Nanobody mutations against an actinomycete acylphosphatase

Target, an acylphosphatase from Actinomycetes: MSTRLTAWVHGQVQGVGFRWWTYSQAKELGLAGSATNLADGRVCVVAEGPQQACEELLERLSGQDPTRPGQVDSVIERWSEPKGVRGFSTQ

Starting nanobody: QVQLQESGGGLVQPGGSLRLSCAASGDTSSISMMGWYRQSPGKQRELVATILDNGNAFHVYSVKGRFTISRENAKNAWYLQMNSLKPEDTGVYYCHAQDEATILSWGQGTQVTVSS

The predicted pose of the binder on its target:
């Protein structure tokens, strides 16, 4: 059923359009959540929705994708219970 | 509220080792990520390593292969094993606790000095 993915993305991912790209992927997959710039240069991505859609988003964040802006060096992820968020925001 | 206490800093020669410890107390139920930052003289505080409550860890490139973060779930504690220390590693090391994008707490810092 529904799940919550939290992914911390390290690399050259701030100021390059990465959060907007992530928003577009989440919207395509029907996921709620957020993409937030952290002060240390990482982006924290939260996604809630069907597990298969969250897994697809994780694959898009961590795999090879020529349309993804910036450079992703590492992604670490955590799975948890959904909190009932609506919409997808960038911060 | 989460309180964090570091220990294990000190003075060491290049090539030496230190082990930093961080113990968390208070309401630790929200902590999803723990880690270490450092601040060298004249520089901003920078990420060194993080570990999730599930054990997944990340180390920044400059310390990968030399430093290892680990955690002990039963004690609400995490550690930074620092091997092959270099003068560039000198600084104040802060442990931190975090939930997703939100910093919950910082330790007060422990000094690590690597003499050249």

Residues are numbered sequentially along each chain, without antibody numbering. The site lies mostly on the target's strands, including W8, H10, S74, I76 and arginines R4, R42 and R78, with D40 and K83 in loops. All structures and binding effects here are computed, not measured, and may be mistaken. Each mutant is built from and compared with the working design, the best so far.

1. What do S32->Y and A57->T do together? Binder S32, in CDR1, packs against target R78, while A57, in CDR2, grazes I76. Prediction: a large loss, so neither is kept. Both new residues retain those contacts, but binder F58 loses target S74. Tyrosine may be too bulky here, though the mutations are not tested separately.

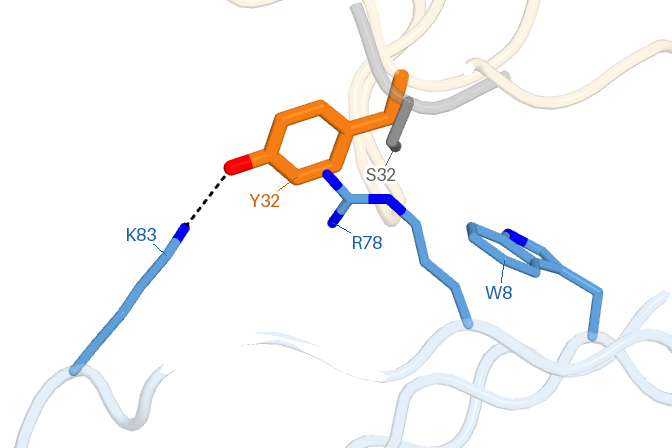
S32->Y near target W8, R78 and K83, with the old side chain gray, the new one orange and target residues blue. Dashes in these pictures mark polar contacts in a single prediction; a bond that most other predictions lack is treated as absent in the text.

2. How does D99->G affect binding? Binder D99, in CDR3, only brushes target K83. Prediction: binding is reduced, and D99 stays. Glycine skims target W8, and binder E100 gains packing there. The contacts do not explain the loss, but glycine may make the loop too flexible.

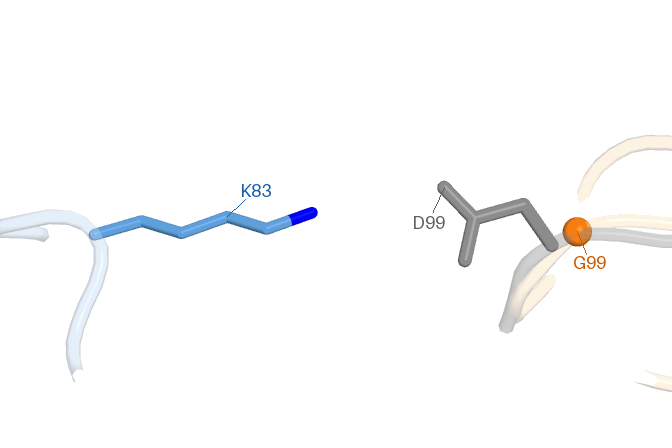
D99->G beside target K83.

3. What about D99->I, which replaces that acid near target K83 with a hydrophobic side chain? Prediction: binding is essentially unchanged, and D99 stays. Isoleucine has the same faint contact. The charge therefore seems dispensable, which fits a backbone explanation for glycine.

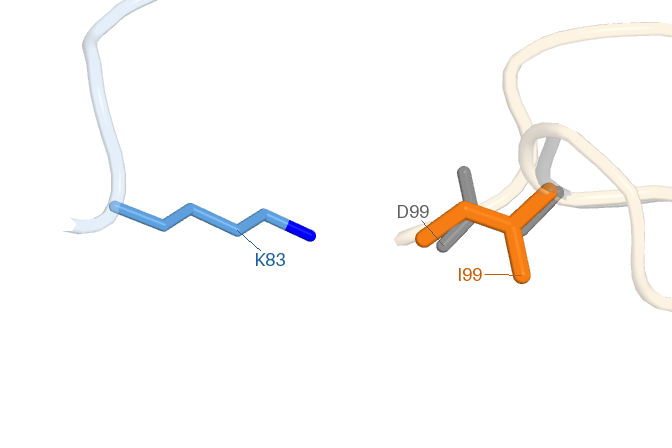
D99->I beside target K83.

4. What follows from F58->Y? This binder CDR2 ring rests on target H10, S74 and I76. Prediction: the mutation is expected to enhance affinity and enters the working design. Tyrosine touches the same residues, so no new contact explains the gain. A slightly larger, more polar ring may suit this partly polar patch.

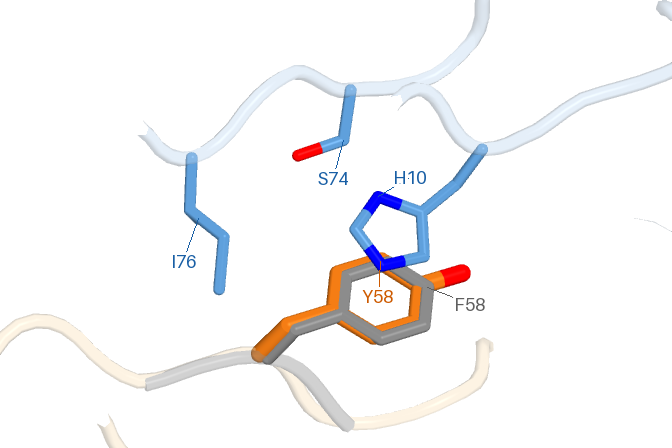
F58->Y with target H10, S74 and I76.

5. How do S32->I and I103->P fare together? Binder S32 lies against target R78, and I103, in CDR3, has no lasting target contact. Prediction: binding is improved, and both are carried forward. I32 reaches target W8 as well as R78, binder E100 also packs on W8, and P103 makes no stable contact. Hydrophobic packing or a stiffer CDR3 could be responsible, and this pair cannot tell us which.

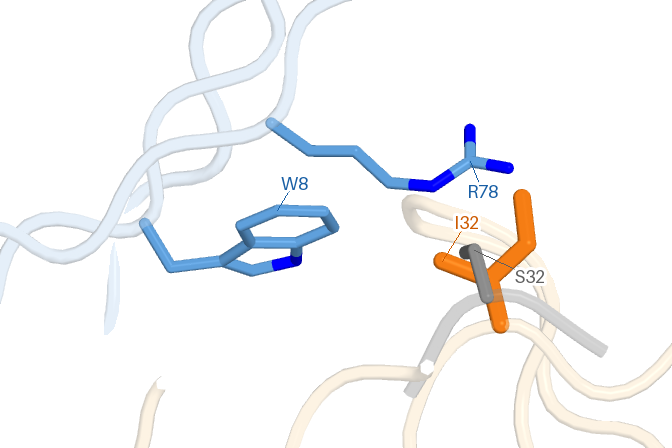
S32->I with target W8 and R78.

6. What happens with Y58->W? Binder Y58 covers target H10, S74 and I76. Prediction: a gain, so W58 joins the working design. Tryptophan packs on H10 and I76 and hydrogen-bonds to S74, probably benefiting from a broad ring with a polar NH. Elsewhere, binder L47 gains packing on target D40. The gain comes even though binder D53 loses packing on R78, and binder N54 and N56 lose hydrogen bonds to the target's E77 backbone.

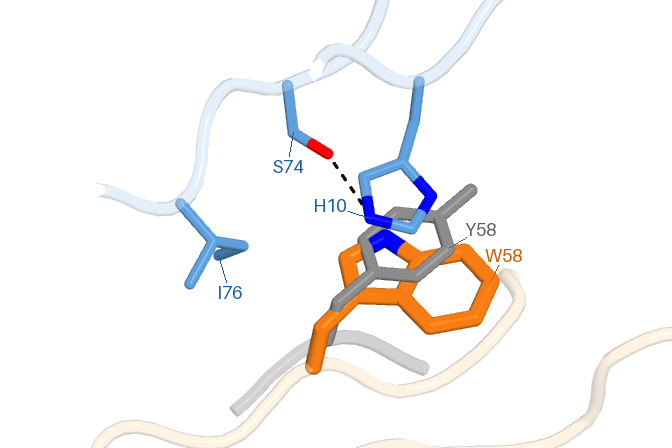
Y58->W with target H10, S74 and I76.

7. What is the effect of L52->I with Q98->M? Binder L52, in CDR2, sits on target W8 and I76, while Q98, in CDR3, hydrogen-bonds to R42. Prediction: affinity is about the same, and neither is adopted. I52 keeps W8 but exchanges I76 for R78, and M98 trades its hydrogen bond for packing on target L38. Binder E100 adds a salt bridge to R78. These gains and losses may cancel.

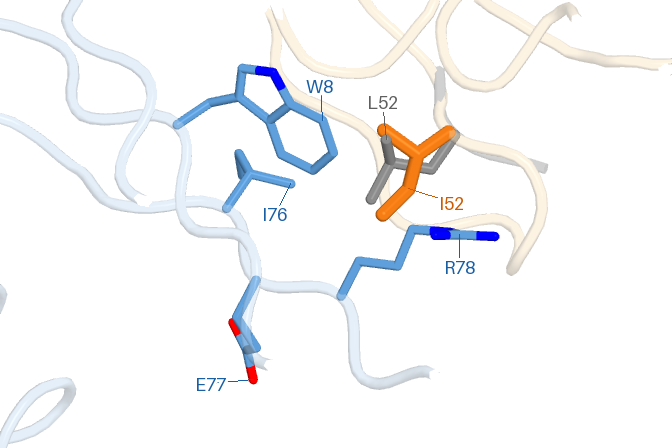
L52->I with target W8, I76, E77 and R78.

8. What does L52->E do to the leucine's hold on target W8 and I76? Prediction: it is expected to hurt, so L52 remains. Glutamate keeps only W8, although binder E100 gains a salt bridge to target K83. Placing a charge against this hydrophobic patch probably costs favorable contact with water.

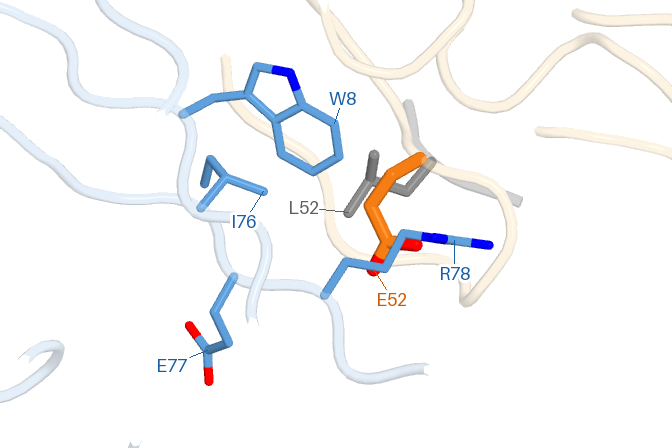
L52->E with target W8, I76, E77 and R78.

9. How does I32->V compare? Binder I32 contacts target W8 and R78, and valine is one carbon smaller. Prediction: no appreciable change, and I32 is retained. Valine reaches both residues, suggesting that either compact, branched side chain suffices.

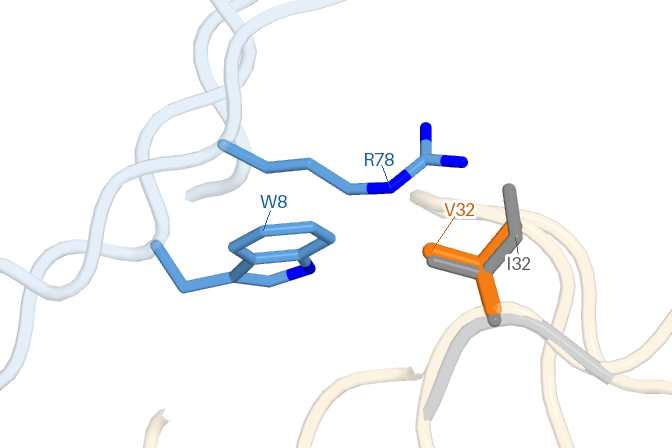
I32->V with target W8 and R78.

10. What comes of E100->L? Binder E100, in CDR3, forms a salt bridge with target R4, hydrogen-bonds to T6, and packs on T6 and W8, while its backbone hydrogen-bonds to W8. Prediction: the mutation is expected to reduce affinity sharply and is dropped. No reliable bound arrangement emerges. Leucine cannot supply the side chain's salt bridge or hydrogen bond, which probably anchor the loop.

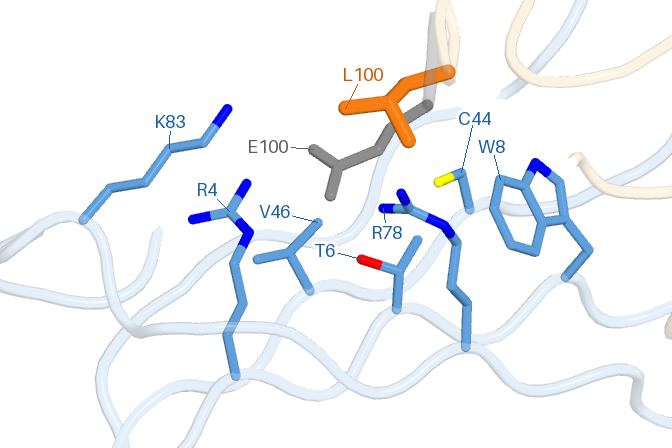
E100->L amid target R4, T6, W8, C44, V46, R78 and K83.

11. What does W58->H change? Binder W58 lies over target H10 and I76 and hydrogen-bonds to S74. Prediction: binding is reduced, and tryptophan stays. Histidine keeps these contacts and adds a hydrogen bond to H10. Ring area thus seems to matter more than an extra polar interaction.

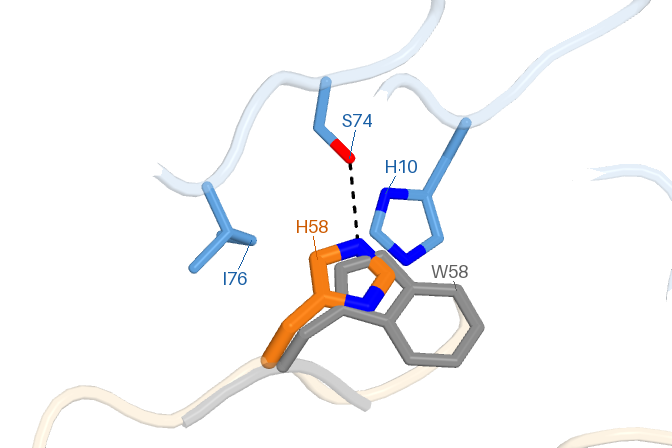
W58->H with target H10, S74 and I76.

12. How does L52->K fare, putting a positive charge where leucine meets target W8 and I76? Prediction: a large loss, and L52 is kept. The complex cannot be modelled with confidence. Lysine may combine the cost of burying a charge with repulsion from nearby target R78.

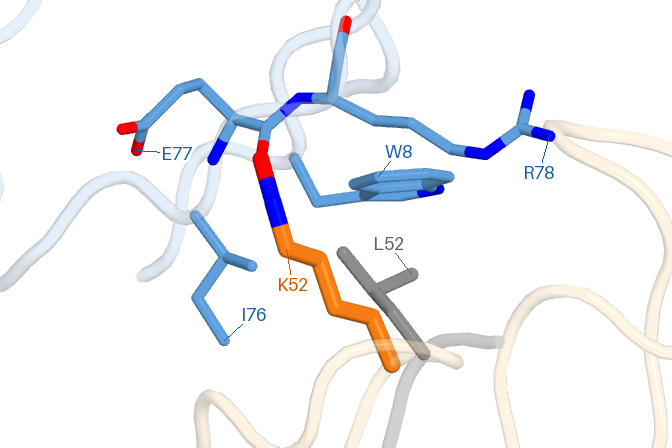
L52->K with target W8, I76, E77 and R78.

13. What do D53->N and Q98->E do jointly? Binder D53, in CDR2, forms a salt bridge with target R78, and Q98 hydrogen-bonds to R42. Prediction: the pair is expected to hurt and is set aside. N53 has no persistent contact, while E98 forms a salt bridge with R42 and binder E100 gains one with R78. Losing the D53 bridge may outweigh these additions, but neither mutation is tested alone.

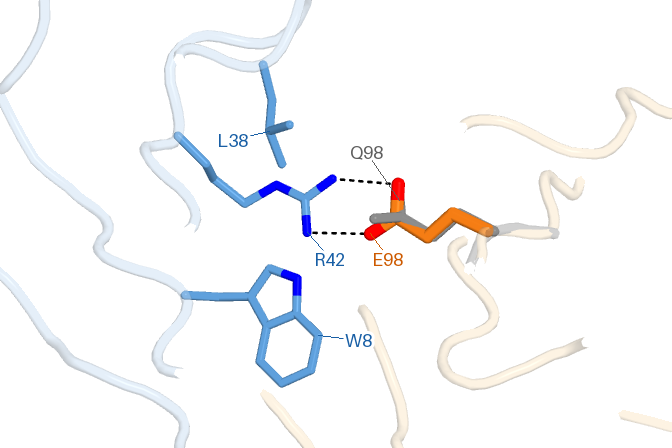
Q98->E with target W8, L38 and R42.

14. What about L52->M, another hydrophobic side chain for the spot against target W8 and I76? Prediction: binding is reduced, so leucine remains. Methionine keeps both contacts and adds R78, and binder E100 gains a salt bridge to K83. The contacts offer no explanation, though a flexible, unbranched chain may fit less snugly.

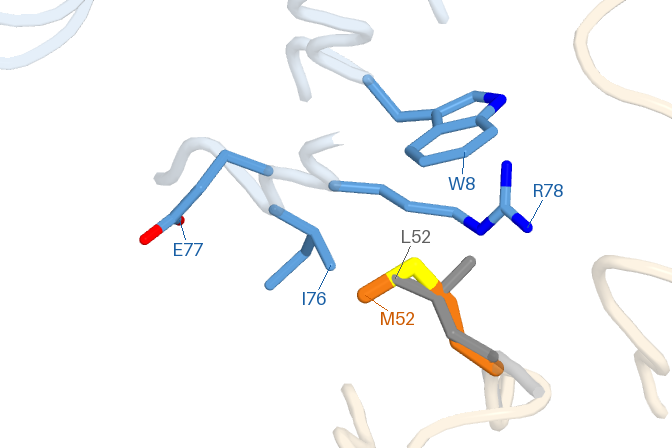
L52->M with target W8, I76, E77 and R78.

15. What results from D53->Y with E100->Q? Binder D53 pairs with target R78, and E100 engages R4, T6 and W8. Prediction: binding is greatly reduced, and both are discarded. The mutant has no dependable placement on the target. Removing both acids from an arginine-rich surface is a plausible cause, consistent with E100->L, but the bulk of Y53 could also contribute.

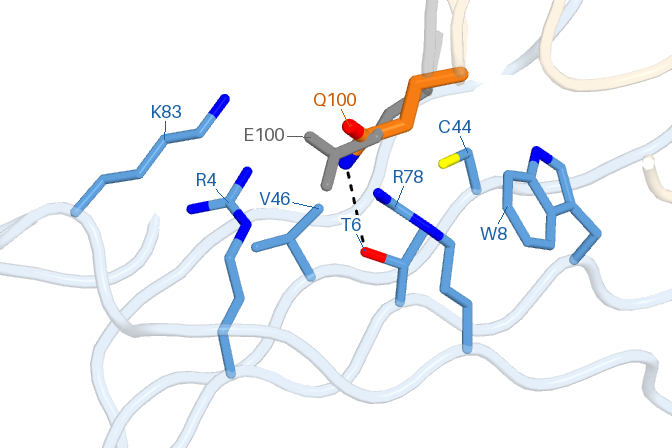
E100->Q amid target R4, T6, W8, C44, V46, R78 and K83.

16. What does L52->D do, setting a short acid in place of the leucine on target W8 and I76? Prediction: a loss, leaving the working design as it is. Aspartate touches only W8, although binder E100 gains salt bridges to R78 and K83. As with glutamate and lysine, charge seems poorly suited to this patch.

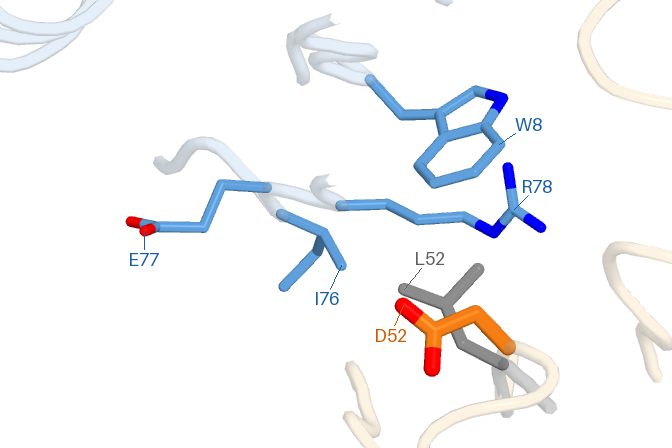
L52->D with target W8, I76, E77 and R78.

The best design overall carries S32->I, F58->W and I103->P. Its interface is confidently modelled, and its predicted binding is much better than the starting nanobody's.

Final nanobody: QVQLQESGGGLVQPGGSLRLSCAASGDTSSIIMMGWYRQSPGKQRELVATILDNGNAWHVYSVKGRFTISRENAKNAWYLQMNSLKPEDTGVYYCHAQDEATPLSWGQGTQVTVSS

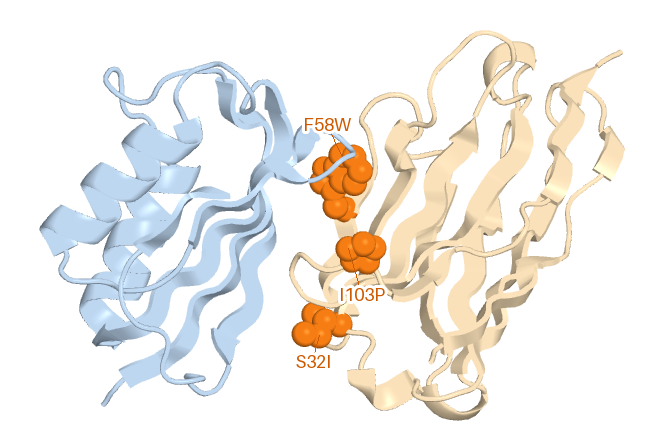
The final complex, with the target pale blue, the binder pale orange and side chains that differ from the start as orange spheres.

For this target, the predictions favor hydrophobic packing around its W8 and I76, flanked by acids that meet its arginines. On the binder, that means isoleucine or valine at 32, leucine at 52 and a broad aromatic ring at 58, with tryptophan the best tried. They favor keeping E100 against target R4, T6 and W8 and, less certainly, D53 against R78. Binder M33, Y37, L47 and A101 also contact the target but are never varied. The modelled results argue against charge or methionine at 52, histidine at 58, glycine at 99 and removing the acid at 100. Tyrosine at 32 is suspect, though it is tested only in a pair.